The binder covers a mostly helical patch on an anti-sigma factor antagonist from Deferribacterales, where leucine and valine side chains lie among small polar residues, with lysines and arginines around the edge. It is a 63-residue minibinder that meets this surface mainly with its first and third helices.

Target sequence: MWEYKNEGGITTVITPPKSINYDTLEDFRKLVRELAESGCVKAVINMNRTIYIDSSGLGTLVKAAADLRHSGGDLRLAAVSPGITDILRITSLHKVLKVYKDTESALKSYG

Starting binder: MSLQEIVIKYLEKFLGSDDPEEQKEILKDMIKELKENPDIDDEKVKITLKIYEGILKEFEEDQ

Here is the predicted structure of the unmutated complex.
């Protein structure tokens, strides 16, 4: 289950489930669309409970980042596990998705 | 050209673009070059290709 909380203004913290996979991605896509339409275009994905992500999940995160960037915002990751960090580095996705130690750091990055 | 050098070259173009259709074409070009890589049997190349094919699919389904 994807949980989310508005953190004031146009910033939202989204918390994915333990495994990010095909079954729950449509709910996330709908959430991103709603955020973009309402002007809440600065997102933080709190990955602190996520231990697995497949290629569909990564693709959806990159597409969401691109969509929010097109709307003047961004999508930034926080508390990414070492295993997922290795995947981001191997594929160079760490250059596409900004990663922060924790939610507080990611929120501060928005200024 | 190494895996990282190929991917970073295309990602710089991708990040510099604000046009989703251009971004889609950049991803297609990266994937083509990755499929032609002499080290295609290497696990890191295979993982990278699979992930960027997944990313391209997300851009293609935005119709």
């Amino acid at each position: 289950m994807w949980e989310y909380k508005n953190e004031g203004g146009i910033t939202t913290v989204i918390t994915p489930p333990k495994s990010i996979n095909y079954d729950t991605l449509e709910d996330f896509r709908k959430l991103v669309r709603e955020l973009a339409e309402s002007g809440c275009v600065k997102a933080v994905i709190n990955m602190n409970r996520t231990i697995y992500i497949d290629s569909s999940g990564l693709g959806t995160l990159v597409k969401a980042a691109a969509d929010l960037r097109h709307s003047g915002g961004d999508l930034r990751l926080a508390a990414v596990s070492p295993g997922i960090t290795d995947i981001l580095r191997i594929t160079s996705l760490h250059k596409v998705l900004k990663v922060y130690k924790d939610t507080e750091s990611a929120l501060k990055s928005y200024g | 050209m190494s895996l990282q050098e190929i991917v970073i070259k295309y990602l710089e173009k991708f990040l510099g673009s604000d046009d989703p259709e251009e971004q889609k074409e950049i991803l297609k070009d990266m994937i083509k070059e990755l499929k032609e890589n002499p080290d295609i049997d290497d696990e890191k190349v295979k993982i990278t290709l699979k992930i960027y094919e997944g990313i391209l699919k997300e851009f293609e389904e935005d119709q």

All structures and binding effects here are computed rather than measured, and may be mistaken. Each round makes a few swaps in the reference, the best design so far, which only an improvement replaces.

## Round 1: I51V, E58A

On binder helix 3, I51 rests against target S55, L58 and T91, while E58 forms a salt bridge with target R29 and a hydrogen bond with T60. Against the starting design, I51V with E58A is predicted to win on binding, and becomes the reference.

V51 trades target S55 for the nonpolar L93. A58 gives up both polar bonds but stays against target G59 and K63. Smaller side chains may let the helix settle more comfortably, though neither swap is tested alone.

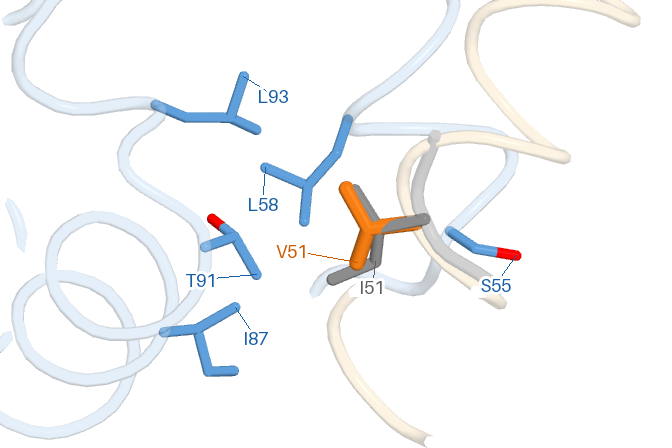
I51V, with the old side chain in gray, the new in orange, and target S55, L58, I87, T91 and L93 in blue. Dashes in these pictures mark polar contacts in a single prediction; the text follows the consensus of the predictions, so the two can differ.

## Round 2: Q4E, G54T

Q4, on binder helix 1, grazes target R89, I90 and S92, and G54, on helix 3, grazes target S55 and G59. Q4E with G54T is a predicted regression from the reference.

E4 only brushes target S92. T54 meets target S55 and S56, but binder V51 and A58 each lose a contact, so the branched threonine may prop the helix away.

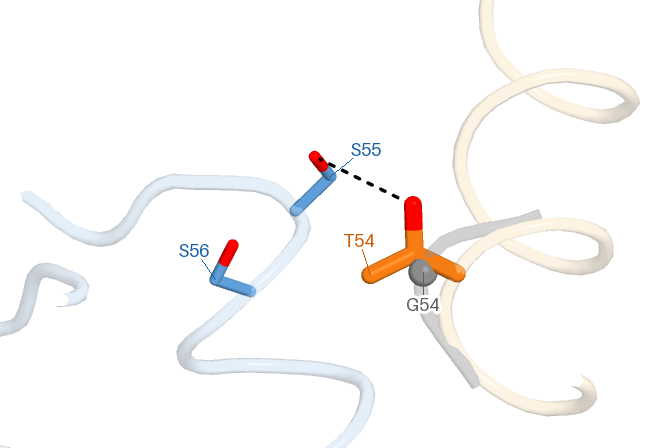
G54T beside target S55 and S56.

## Round 3: I8M, K44L, I47L, Y52L

Binder I8 touches target K95, K44 touches target I90, and I47 skims target T91. Binder Y52 lies against target T91 and L93 and hydrogen-bonds to the T91 backbone. Versus the reference, the four-swap variant is predicted to bind far more weakly.

M8, L44 and L47 keep the same partners, but L52 has no lasting contact, and binder T48 leaves target T91. Losing the tyrosine's reach and hydroxyl is the likeliest cause.

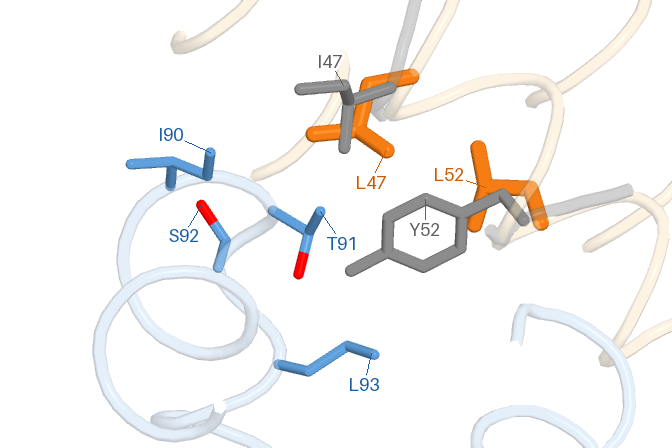
Y52L and I47L with target I90, T91, S92 and L93.

## Round 4: Q4D, F59K

Binder Q4 sits loosely by target R89, I90 and S92, while F59, late in helix 3, leans on target K63 and A66. Once Q4D and F59K are made, the modelled interaction is severely undermined.

The binder cannot be placed reliably, so there are no contacts to read. One guess is that K59 sacrifices nonpolar packing while repelling target K63.

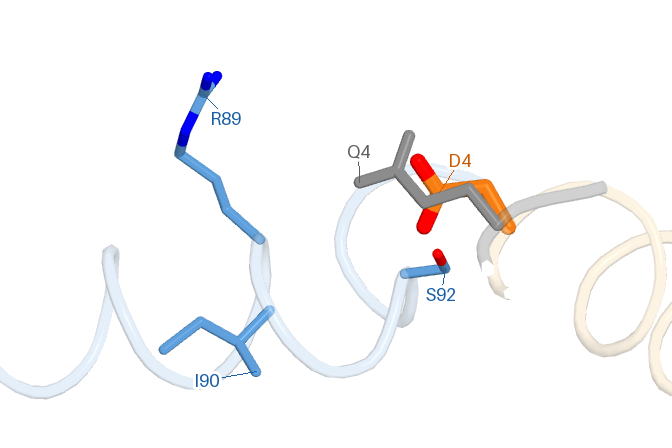
Q4D with target R89, I90 and S92.

## Round 5: L15F, F59H

L15, on binder helix 1, touches target V96, and binder F59 covers target K63 and A66. The variant with L15F and F59H is predicted to bind less strongly.

F15 adds target V62, A65, A66 and R69, while H59 keeps only target K63. The binder shifts, gaining backbone hydrogen bonds with target H70 but pulling its own T48 off target T91 and its V51 off target L93. The new ring may gain its contacts at the expense of the overall fit.

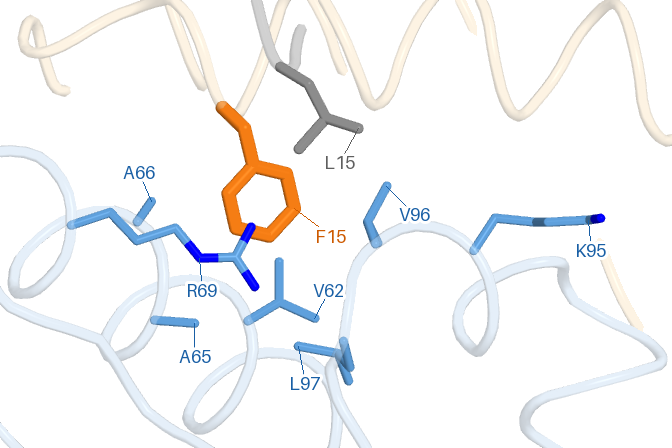
L15F among target V62, A65, A66, R69 and V96.

## Round 6: K50H, V51F

In binder helix 3, K50 brushes target S55 and V51 nestles against target L58, T91 and L93. The computed binding outcome for K50H with V51F is a wash.

Both new rings meet target S55, and F51 also reaches target D54 and I87 while losing L93. Binder T48 comes off target T91, so gains and losses may cancel.

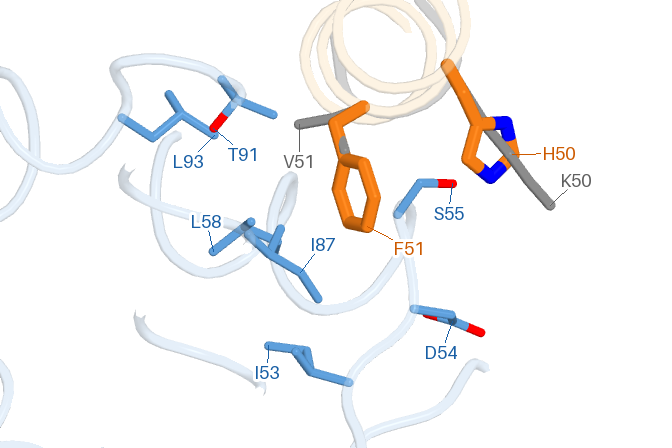
V51F and K50H near target D54, S55, L58, I87 and T91.

## Round 7: K44P, Y52E

Binder K44 rests on target I90, and Y52 holds target T91 and L93. Against the reference, K44P with Y52E is expected to lose heavily on binding.

Both new residues make only glancing contact, and binder T48, I55 and A58 each lose a partner. Proline may disturb helix 3, and a charged glutamate seems a poor substitute for a ring lying against leucine.

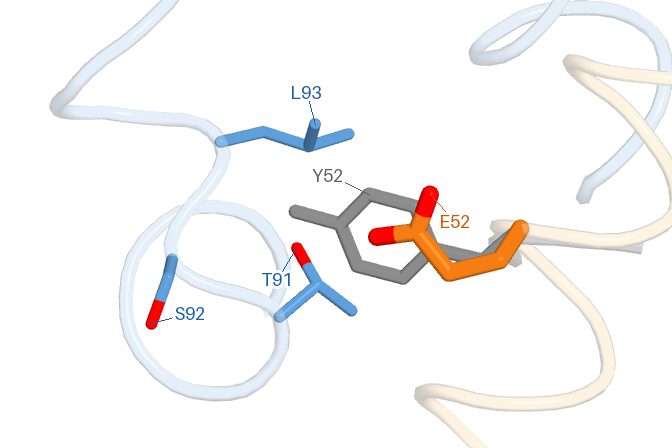
Y52E with target T91, S92 and L93.

## Round 8: Y52T, I55F

Binder Y52 bonds to the target's T91 backbone, and a turn later I55 covers target G59, V62 and L93. Y52T with I55F is modelled as a large step back from the reference.

T52 makes no stable contact, F55 loses target L93, and the binder shifts. Threonine is probably too short to span the gap, while phenylalanine may crowd the target helix.

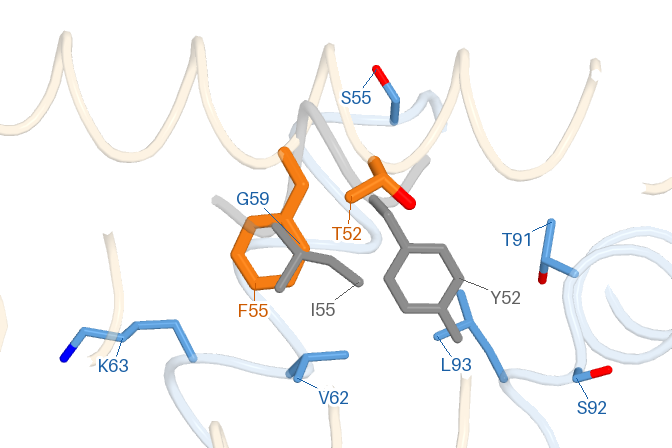
I55F and Y52T facing target G59, V62, T91 and L93.

## Round 9: I8D, Q23P

Binder I8 lies along target K95, and Q23, on helix 2, just reaches target A66. With I8D and Q23P, the variant is expected to bind more weakly than the reference.

D8 forms a salt bridge with target K95, and P23 has no regular partner. An exposed salt bridge often earns little, and proline may destabilize helix 2.

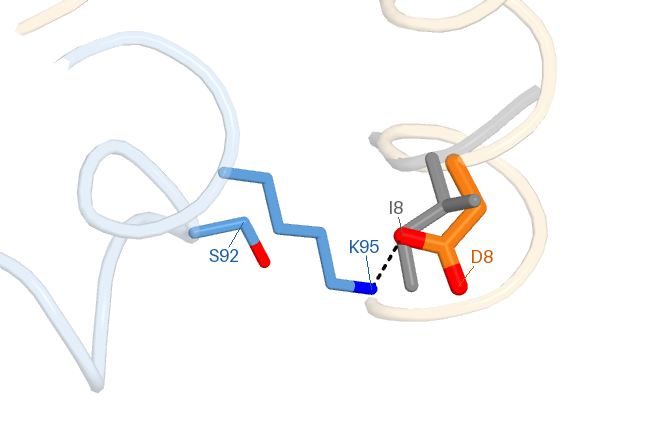
I8D beside target S92 and K95.

## Round 10: K50H, E60L

On binder helix 3, K50 skims target S55 and E60 has no consistent contact. Once K50H and E60L are made, the predicted interaction is about as strong as before.

H50 hydrogen-bonds to target S55, L60 stays unengaged, and binder V51 loses target L93. The new bond may do little more than replace one to water.

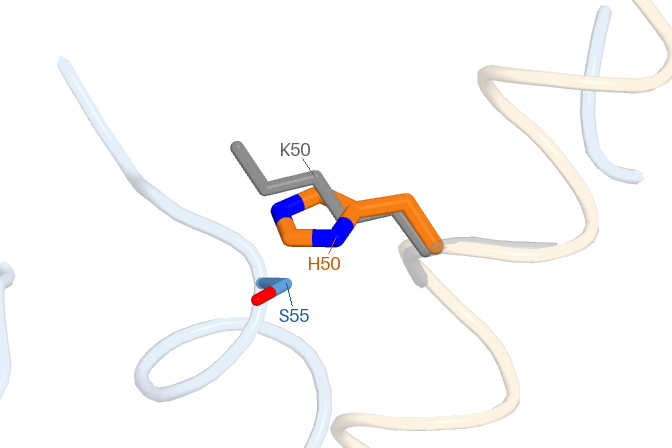
K50H next to target S55.

## Round 11: I8Q, V51T

Binder I8 touches target K95, and V51 touches target L58, T91 and L93. The variant with I8Q and V51T is expected to bind about as strongly as the reference.

Q8 hydrogen-bonds to target K95, and T51 keeps target L58 and T91. Threonine is shaped much like valine, which may be why it is tolerated.

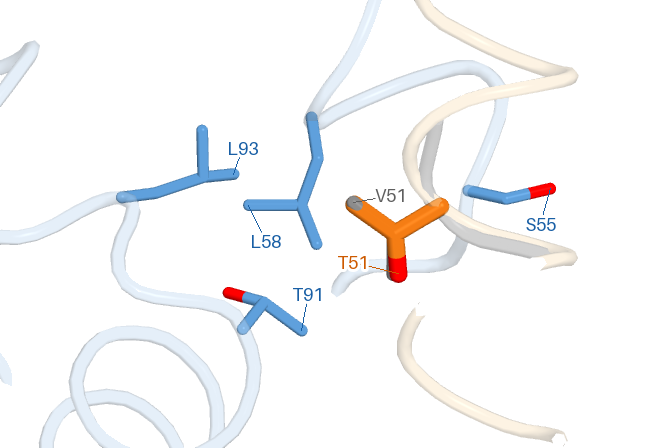
V51T with target S55, L58, T91 and L93.

## Round 12: L11K, I47M, T48V, I55H

L11, on binder helix 1, contacts target S92 and V96. On helix 3, I47 grazes target T91, T48 presses on it, and I55 covers target G59, V62 and L93. The predicted outcome of these four swaps is a large loss in binding.

No dependable arrangement of the complex emerges, so contacts cannot explain it. Putting lysine and histidine against largely nonpolar surface is a plausible cause.

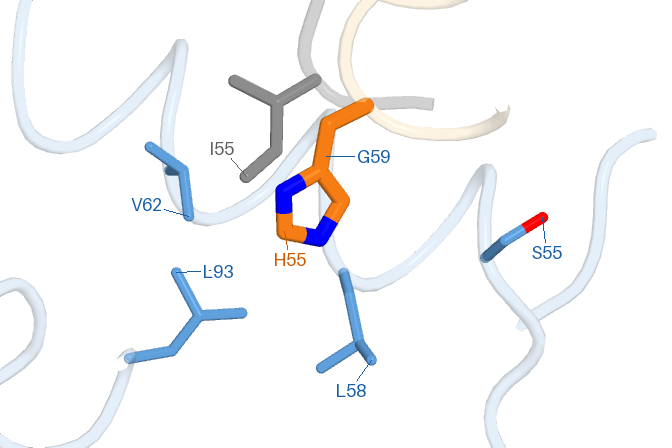
I55H with target L58, G59, V62 and L93.

## Round 13: L3Y, Q4K, I6V, I55V

Early in binder helix 1, L3 and I6 have no firm contact, and Q4 brushes target R89, I90 and S92. Binder I55 sits on target G59, V62 and L93. This set of swaps wins on predicted binding, and all four enter the reference.

Y3 and K4 hydrogen-bond to the backbone of target I90 and R89, respectively. V6 remains unengaged, and V55 keeps target G59 and V62. Fastening helix 1 to the target's backbone may help, but no swap can be credited alone.

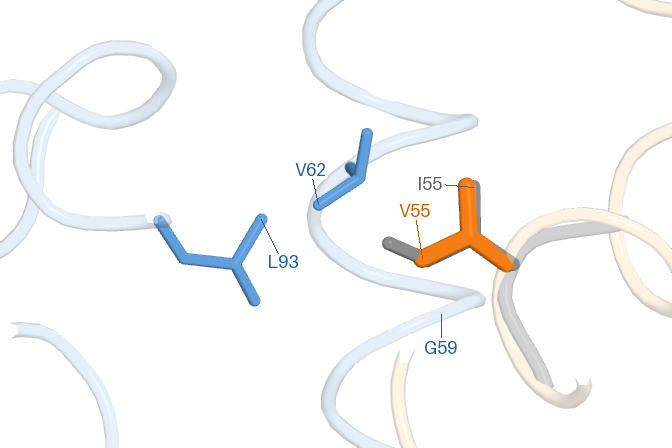
I55V against target G59, V62 and L93.

## Round 14: L11Y, Y52S

Binder L11 touches target S92 and V96, while Y52 holds target T91 and L93. L11Y with Y52S gives essentially no computed change from the reference.

S52 loses contact, but Y11 covers target L93 and V96, and binder T48 bonds to the target's I90 backbone. A ring supplied from helix 1 may compensate, which would explain the contrast with earlier losses of Y52.

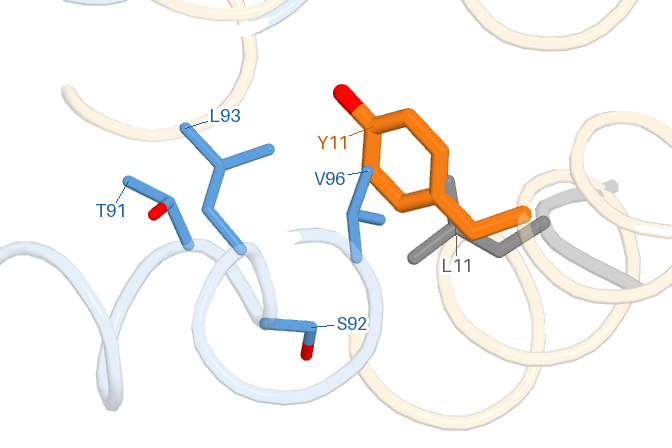
L11Y near target T91, S92, L93 and V96.

## Round 15: T48S, K50R, G54A, A58R

Along binder helix 3, T48 touches target T91, K50 and G54 skim target S55, and A58 meets target G59 and K63. This variant and the reference are predicted to bind about equally.

S48 bonds to the target's I90 backbone, A54 settles on target S55, and R50 stays peripheral. R58 adds target T60 but approaches the similarly charged target R29, perhaps offsetting any gain.

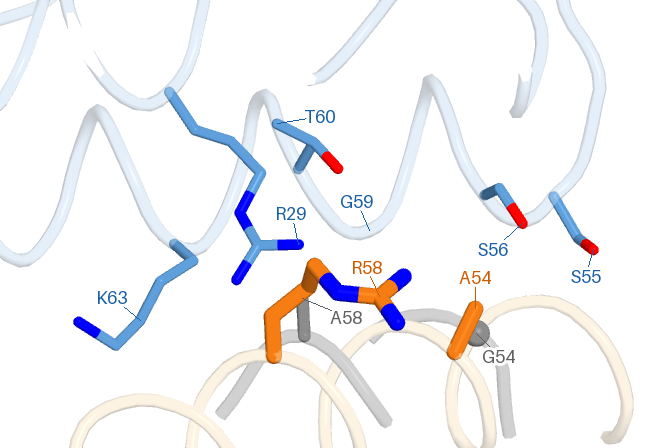
A58R and G54A with target R29, S55, G59, T60 and K63.

## Round 16: K4S, I47L

Binder K4 bonds to the target's R89 backbone and touches I90, while binder I47 grazes target T91. Once K4S and I47L are made, the modelled interaction is preserved.

S4 lets go of the target, and L47 sits more firmly on target T91. Either the lysine contributes little or the leucine makes up for it.

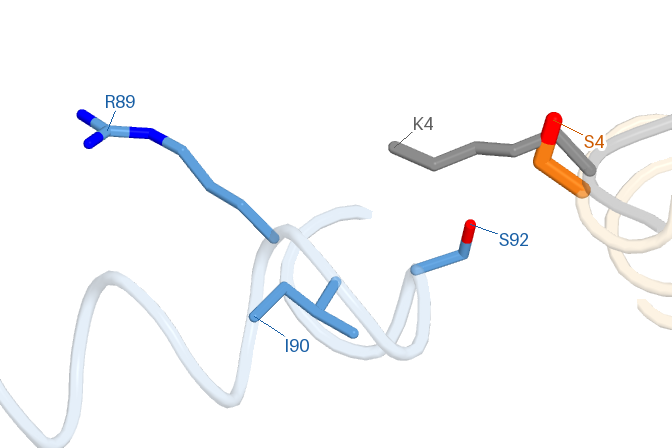
K4S beside target R89, I90 and S92.

## Round 17: D62G, Q63L

In the binder's tail, D62 forms a salt bridge with target K63 but lies near the negative target D67. Binder Q63 has no settled contact. The variant with D62G and Q63L is predicted to bind more strongly, and becomes the reference.

G62 makes only light contact, while L63 tucks against target R29, V32, K63, A64 and D67 and makes a backbone hydrogen bond with target R33. Glycine may both relieve repulsion and let the leucine turn into place, though their effects are not separated.

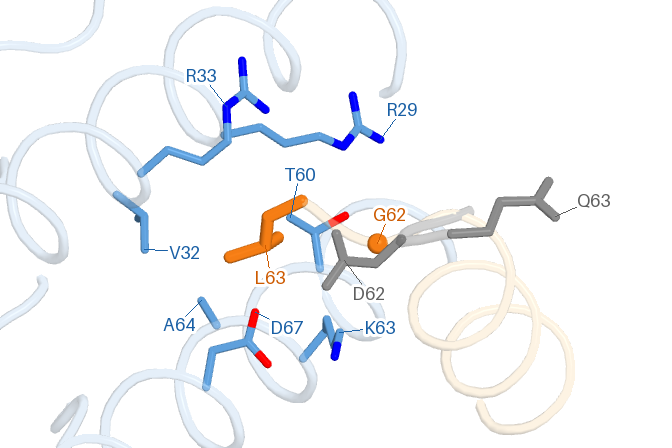
Q63L and D62G, with the old binder laid onto the new pose, among target R29, V32, R33, K63, A64 and D67.

## What this target wants

The best design carries the swaps from rounds 1, 13 and 17. It is predicted to bind far better than the start, with a confidently modelled interface.

Final binder: MSYKEVVIKYLEKFLGSDDPEEQKEILKDMIKELKENPDIDDEKVKITLKVYEGVLKAFEEGL

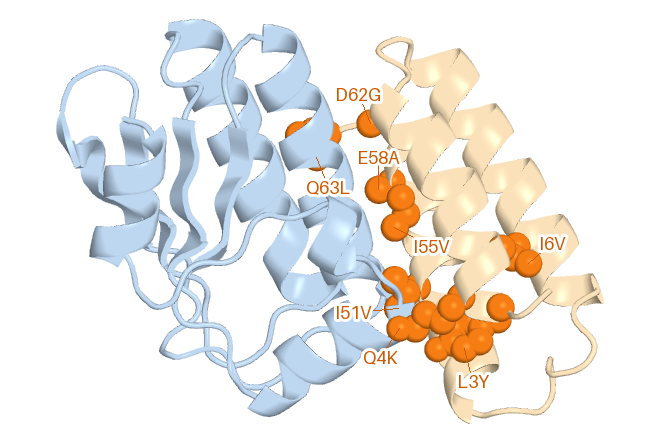
The final complex, with the target in pale blue, the binder in pale orange, and side chains changed from the start as orange spheres.

The predictions favor compact nonpolar side chains at binder positions 51, 55 and 58, facing the target helix from L58 to K63. Positions 51 and 58 tolerate larger residues without apparent gain. Binder L11 and L15 cover target V96, and binder F59 covers target V62, K63 and A66. An aromatic ring against target L93 appears especially valuable, supplied by binder Y52 or possibly by a tyrosine at 11.

At the edges, the predictions favor hydrogen-bond donors early in helix 1, such as Y3 reaching the target's I90 backbone, and a glycine-leucine tail that reaches target V32 and A64.

They disfavor designs that drop Y52 without a replacement ring, put rings at binder positions 15 or 55, or place proline in a helix. Acids at 4, threonine at 54, lysine at 11, and lysine or histidine at 59 also appear only in losing designs. Since every swap comes with others, each of these preferences remains an inference.